# Reviewing a minibinder against a Leptospira protein-tyrosine-phosphatase

A phenylalanine on a helix of this Leptospira protein-tyrosine-phosphatase marked the binding site, a surface of aromatic and aliphatic side chains interspersed with lysines and glutamates. A 92-residue minibinder met it mainly through its third and fourth helices.

Target sequence: MKEKIKVLFICLGNICRSPAAEGAFQNLVNQRKLEHIFEIDSCGTSGYHDGDLADPRTRKIAEKRGIRLTHRSRKLKKTDLAHFDYLLVMDENNFLDVISLTNEKKIQEKIFLFGKFRSDAGAPIVPDPYYKNETAFENVQDLVEDCSLGFLNFLGVDECLK

Starting binder: SPEAERRLAELKRRMQEAAGRDPERLARLARRMRDVALEALRGDPEYQEVVRRLIERLDRDIAAGKVTAHTVKKVHDGLLQLMREAEIMRNQ

Structure prediction before any mutation:
Amino acid sequence: MKEKIKVLFICLGNICRSPAAEGAFQNLVNQRKLEHIFEIDSCGTSGYHDGDLADPRTRKIAEKRGIRLTHRSRKLKKTDLAHFDYLLVMDENNFLDVISLTNEKKIQEKIFLFGKFRSDAGAPIVPDPYYKNETAFENVQDLVEDCSLGFLNFLGVDECLK
Amino acid sequence: SPEAERRLAELKRRMQEAAGRDPERLARLARRMRDVALEALRGDPEYQEVVRRLIERLDRDIAAGKVTAHTVKKVHDGLLQLMREAEIMRNQ
Repeated sequence: MKEKIKVLFICLGNICRSPAAEGAFQNLVNQRKLEHIFEIDSCGTSGYHDGDLADPRTRKIAEKRGIRLTHRSRKLKKTDLAHFDYLLVMDENNFLDVISLTNEKKIQEKIFLFGKFRSDAGAPIVPDPYYKNETAFENVQDLVEDCSLGFLNFLGVDECLK
Repeated sequence: SPEAERRLAELKRRMQEAAGRDPERLARLARRMRDVALEALRGDPEYQEVVRRLIERLDRDIAAGKVTAHTVKKVHDGLLQLMREAEIMRNQ
């Protein structure tokens, strides 16, 4: 039995950026018929929104892209750090927050800025759209879709399906 | 690089000694830590931007009296991980 590649998307509240990234990556994985090799989830560094669906603005743009977001927000648990193979954070604040949860170098090495997987030049940051307008939410959706493709290519799993 | 990692470790130790005692020295050491990390990342301007953001936040926390030895360790570990991430991405 082959172990799954376990991917966790992390932002502050787990209602805008990380659910969008989770949905985008799951959608790509489904399109590529790769769902059997991935475990995909998201969480927040804060529990403020625990139990909530993604922000309505996030859900609206995802639905326009054919993605239905059903994930309910949850706070990051320390057991997640050991369980997941990739801890994908959205910005520098998320990065330090997750780094600070452990002294184990092997776990810290799982932490990547998701925005680095973008195809174009730009900061490796997925900006927080929460206090911004509809365009900011659309830009986040575009960026997480692009980064999902870059991350999947980085993993190289299509070459392993012989 | 091994040189950058050794320099960052020395700066971490000195900053941990200054934390809670000498905020002006702590701020000067934070700028040196920034400069070492920026030099190590000179081929990676996008990661250099992340370093600047991390150090700007550290500077605000120094000014607010919120920096402890643990704070310094977190920033140091973050910088090392950024350098490792940059190397991994460059080798793709």

Nothing here was measured in an experiment; the structures and binding effects were all computed. Each step made one swap in the parent, meaning the best design up to that point.

## Helix 4 and the target's phenylalanines

The first step, E85Q, changed a binder glutamate that lay against the target's Phe112 and hydrogen-bonded to its Leu113 backbone. The swap was predicted to be helpful and entered the parent. Gln85 kept the ring contact but not the hydrogen bond. Elsewhere, binder Asp44 gained a salt bridge to target Lys116, while binder Arg84 lost one to target Glu109. A neutral amide probably cost less than a charge to shield from water beside hydrophobic residues.

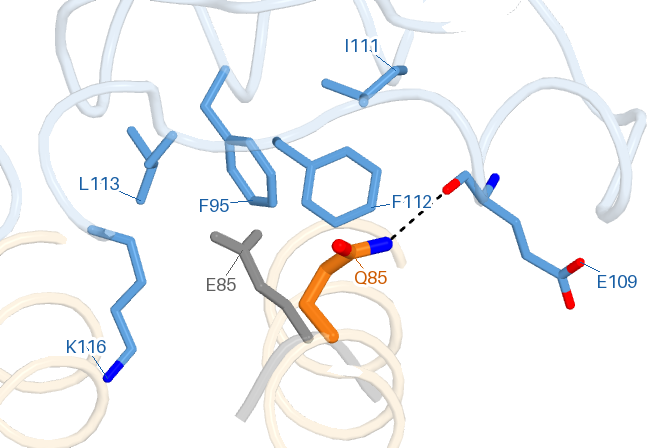
E85Q, with the old side chain in gray, the new in orange, and target residues including Ile111, Phe112 and Leu113 in blue. Only one of the repeated predictions is pictured each time, with dashes for its possible hydrogen bonds; the text follows the consensus of the predictions, so the two can differ.

Q81W replaced a binder glutamine that touched target Phe95, Ile99 and Glu109 and hydrogen-bonded to the backbone of Gln108 and Ile111. It was predicted to be very harmful and was dropped. Tryptophan retained only the Phe95 and Ile99 contacts, suggesting that its rigid rings were too large to settle there.

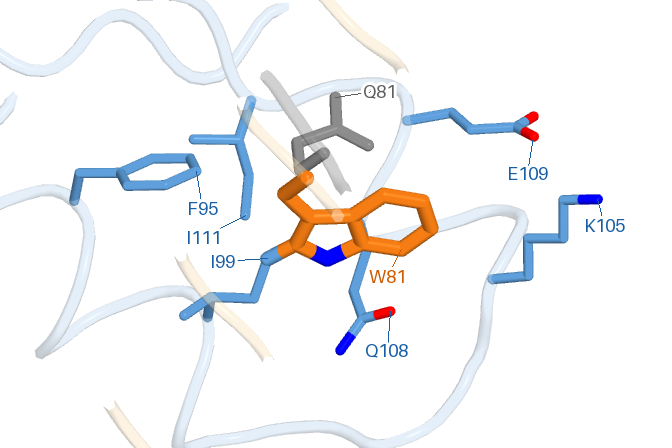
Q81W among target Phe95, Ile99, Gln108, Glu109 and Ile111.

Near the end of helix 4, binder Met89 rested on target Lys116, Phe117 and Phe154. M89F was predicted to be helpful, and the parent became E85Q+M89F. The new ring held those contacts and added target Phe112, so it likely filled this aromatic patch more completely than the flexible methionine had.

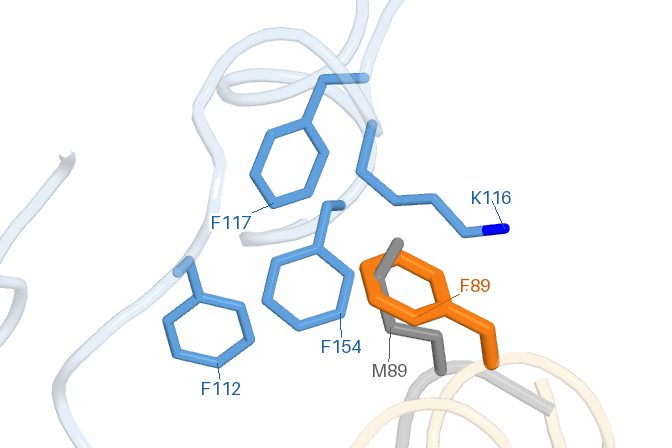
M89F beside target Phe112, Lys116, Phe117 and Phe154.

I88M altered the neighboring binder isoleucine, which touched target Phe154. The prediction was harmless but no better, so the parent stood. Methionine also reached target Phe112, a gain perhaps offset by losses elsewhere, including the hydrogen bond from binder Asp77 to target Gln108.

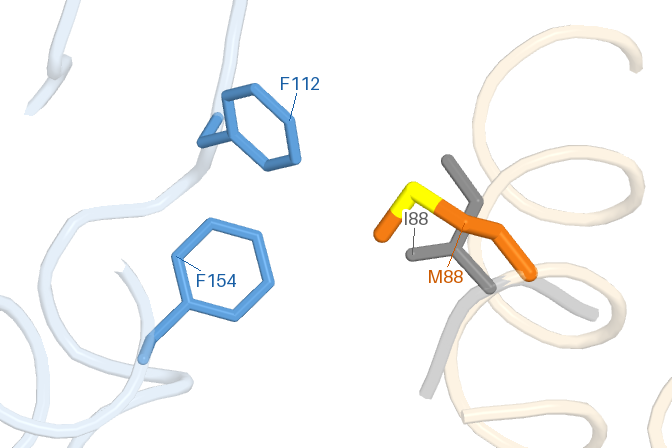
I88M with target Phe112 and Phe154.

Binder Leu82 leaned on target Phe95, the helical phenylalanine that marked the site. L82M was predicted to be harmful and was not kept. Methionine still met the ring, but binder Gln81 lost its hydrogen bonds to the target backbone. That loss may have been a symptom of shifted packing, with branched leucine seating the helix better.

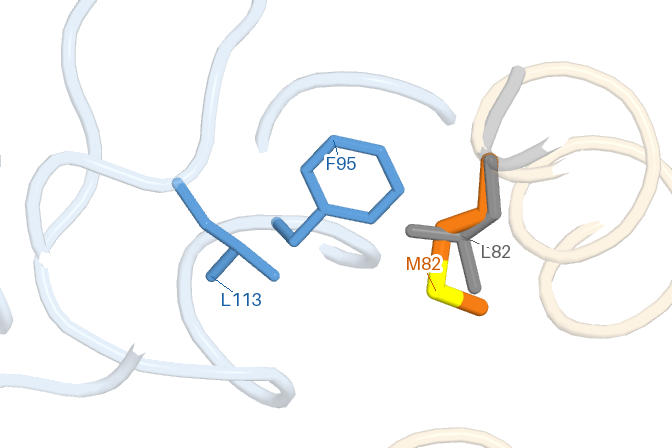
L82M near target Phe95 and Leu113.

Q85M revisited binder Gln85, which in this parent touched target Phe112 and hydrogen-bonded to the Ile111 backbone. Predicted to be harmful, it was set aside. Methionine contacted target Phe112 and Leu113 without the hydrogen bond, and binder Phe89 came away from target Phe112 and Phe154. With the glutamate result, this suggested that position 85 suited a side chain that was uncharged yet polar.

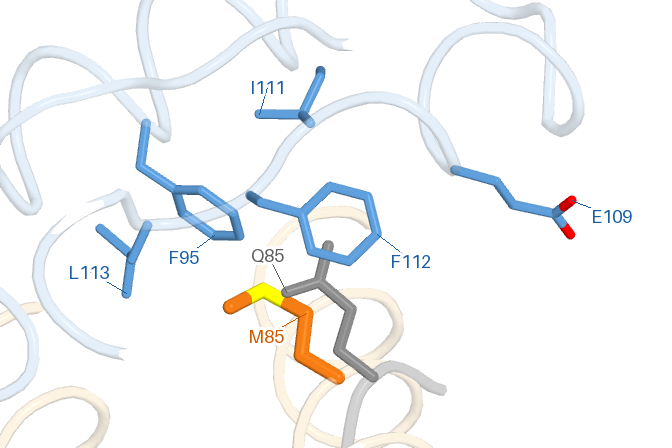
Q85M alongside target Ile111, Phe112 and Leu113.

## Helix 3 and the amino terminus

On helix 3, Y47W exchanged a binder tyrosine that lay against target Lys116 and Pro124. The computed effect was strongly harmful, and tyrosine stayed. Tryptophan touched the same residues, but binder Asp44 lost its salt bridge to Lys116, and binder Glu46 moved from Pro124 to target Gly122. The larger ring seemed to displace its neighbors without finding a new partner.

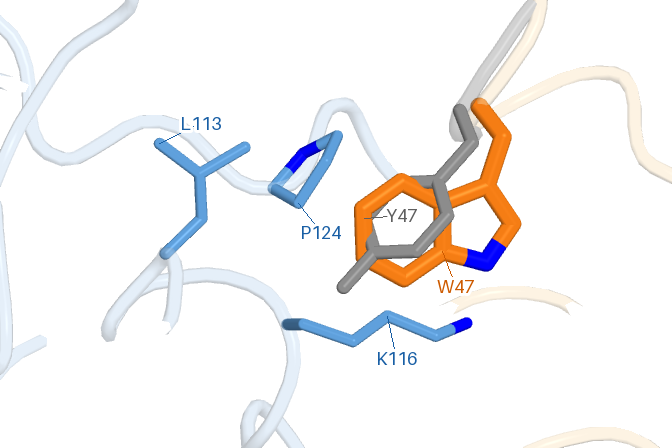
Y47W next to target Leu113, Lys116 and Pro124.

P2R changed a proline on the binder's first helix that had no consistent contact with the target. The swap was predicted to be neutral and was not carried forward. Arginine found no lasting partner either, as might be expected away from the interface.

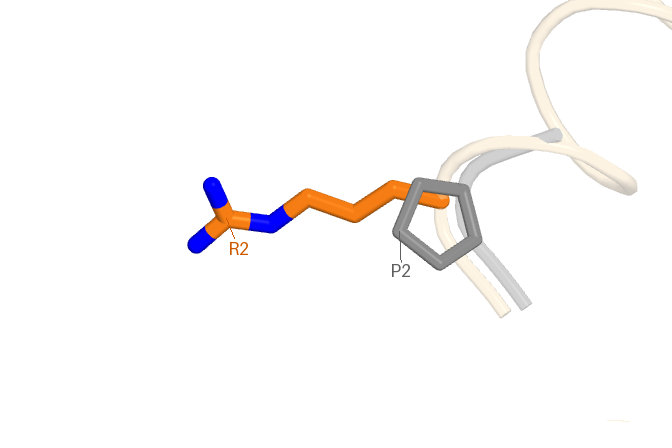
P2R, with no target residue close enough to be drawn.

## Along the face of helix 4

F89D took the binder phenylalanine that sat among target Phe112, Lys116, Phe117 and Phe154 and made it an aspartate. This was predicted to be very harmful, leaving the parent unchanged. Asp89 formed a salt bridge with Lys116 but lost the aromatic contacts, while binder Asp44 and Glu46 lost their own bridges to that lysine. The new charge apparently competed for an already paired partner and left the hydrophobic patch uncovered.

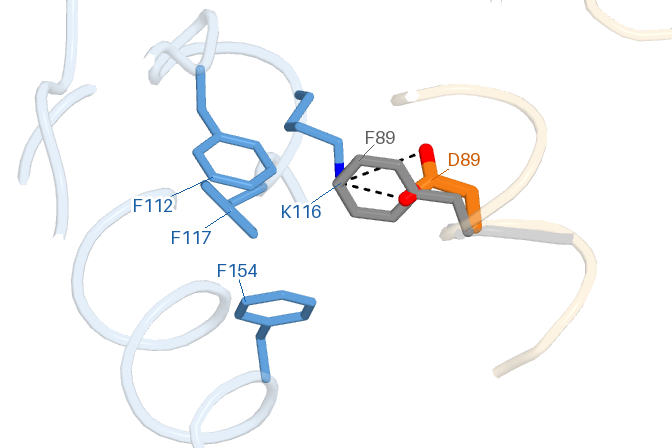
F89D with target Phe112, Lys116, Phe117 and Phe154.

Q81L returned to binder Gln81, then touching target Phe95, Ile99 and Glu109 and hydrogen-bonding to the backbone of Gln108, Glu109 and Ile111. It was predicted to be helpful, making the parent E85Q+M89F+Q81L. Leucine gave up the hydrogen bonds and nestled against target Phe95, Ile99, Gln108 and Glu109. Interface hydrogen bonds often merely replace bonds to water, so burying a nonpolar group may have been worth more, provided it was not as bulky as tryptophan.

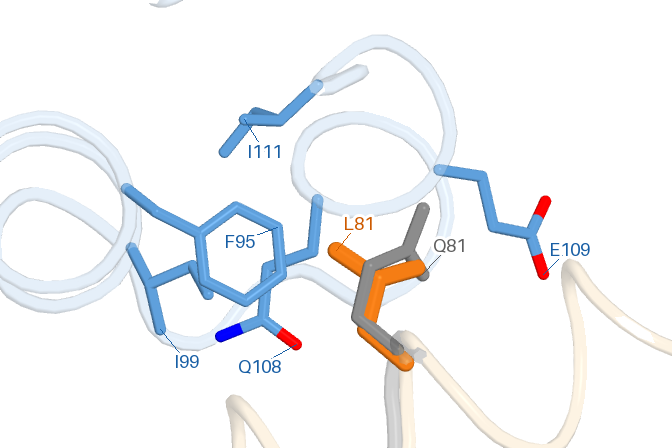
Q81L amid target Phe95, Ile99, Gln108, Glu109 and Ile111.

L82F put a ring in place of the binder leucine resting on target Phe95. The modelled outcome was harmful, so leucine remained. Phenylalanine reached target Leu113 as well as Phe95, but binder Tyr47 lost touch with target Pro124. As with methionine, shape appeared to matter here beyond hydrophobicity alone.

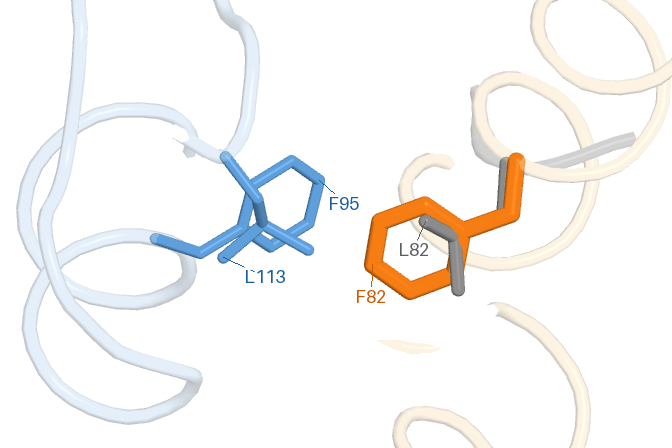
L82F beside target Phe95 and Leu113.

Binder Arg84 sat near another positive charge, target Lys105, and R84D reversed its sign. The swap was predicted to be harmless, with no gain to carry forward. Aspartate did form a salt bridge with Lys105, but such pairs can be worth little when water screens them, which may have been the case here.

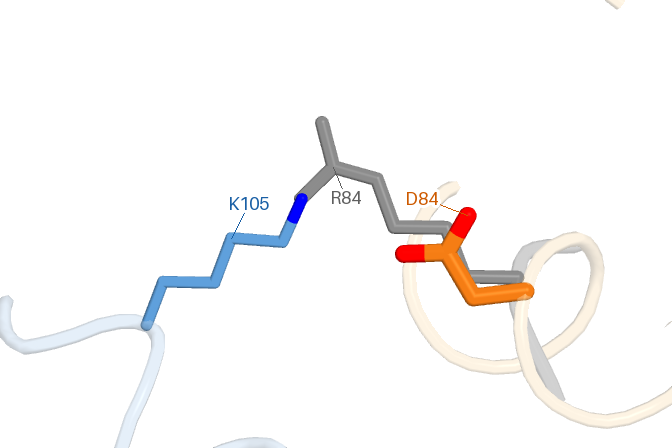
R84D and target Lys105.

G78W added a side chain where a binder glycine only grazed target Phe95, Leu96 and Ile99. Predicted to be severely harmful, it was discarded. Tryptophan contacted target Glu92, Phe95 and Leu96, while binder Leu54 lost Glu92 and binder Leu82 lost Phe95. Glycine probably let the binder approach this target helix closely, and the indole acted as a wedge.

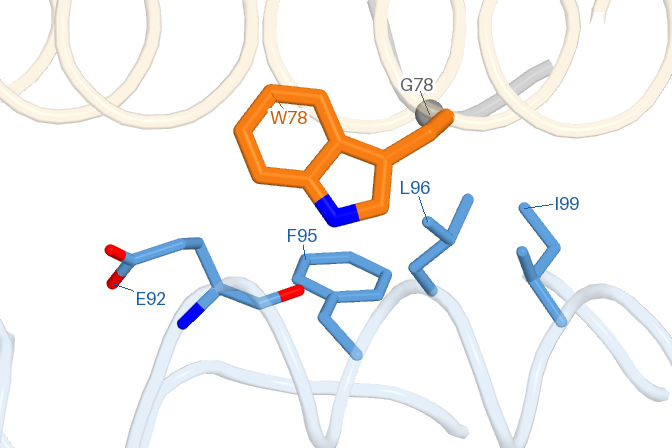
G78W facing target Glu92, Phe95, Leu96 and Ile99.

## The arginines of helices 3 and 4

R53P replaced an arginine on binder helix 3 that touched target Ile125 and Glu92, forming a salt bridge with the latter. It was predicted to be harmful and was not adopted. Proline still touched Glu92 but lost both the bridge and the Ile125 contact. Those losses, or proline's tendency to strain a helix, could explain the result.

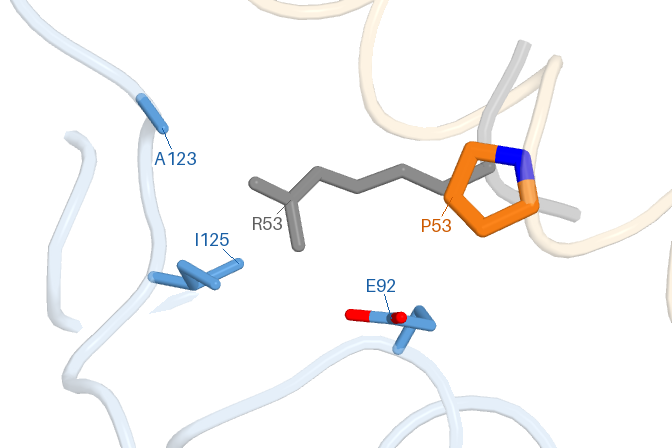
R53P near target Glu92, Ala123 and Ile125.

R84Y exchanged the binder arginine near target Lys105 for tyrosine. The predicted effect was neutral, and the parent was retained. Tyrosine removed the like-charge pairing and lay against target Glu109. As with aspartate, better-looking contacts brought no clear benefit, suggesting that this position contributed little.

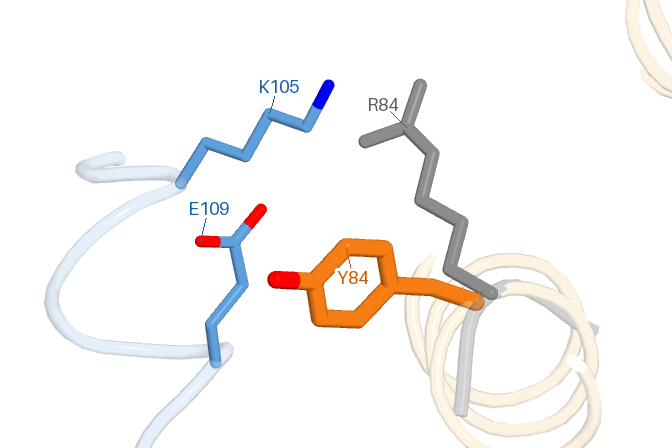
R84Y with target Lys105 and Glu109.

## The whole interface

The best design overall was Q81L+E85Q+M89F. Together, these swaps were predicted to be very helpful relative to the start, and the interface was modelled with confidence.

Final binder: SPEAERRLAELKRRMQEAAGRDPERLARLARRMRDVALEALRGDPEYQEVVRRLIERLDRDIAAGKVTAHTVKKVHDGLLLLMRQAEIFRNQ

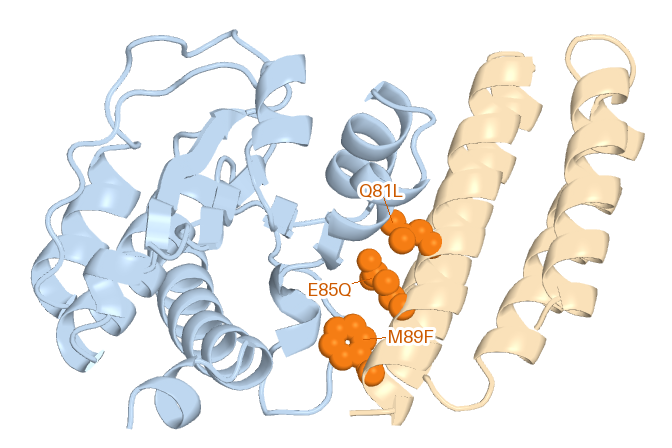
The whole final complex, with the target in pale blue, the binder in pale orange and the side chains changed by Q81L+E85Q+M89F as orange spheres.

The predictions favored a binder whose helix 4 covered the target's hydrophobic patches with side chains of matching size. That meant phenylalanine at 89 for target Phe112, Phe117 and Phe154, leucine at 81 for target Phe95 and Ile99, and leucine at 82 for Phe95. Between these patches, position 85 did best with a neutral amide able to reach the target backbone. At 78, glycine was much preferred to tryptophan, the only alternative tried.

On helix 3, the predictions favored keeping Tyr47 against target Lys116 and Pro124, and Arg53 paired with target Glu92. The bridge from binder Asp44 to target Lys116 vanished in several harmful variants, though its own contribution was never isolated. Binder positions 2, 84 and 88 tolerated the swaps tried. The predictions argued against tryptophan at 47, 78 or 81, methionine at 82 or 85, phenylalanine at 82, proline at 53, and negative charge at 85 or 89 beside the target's aromatic patch.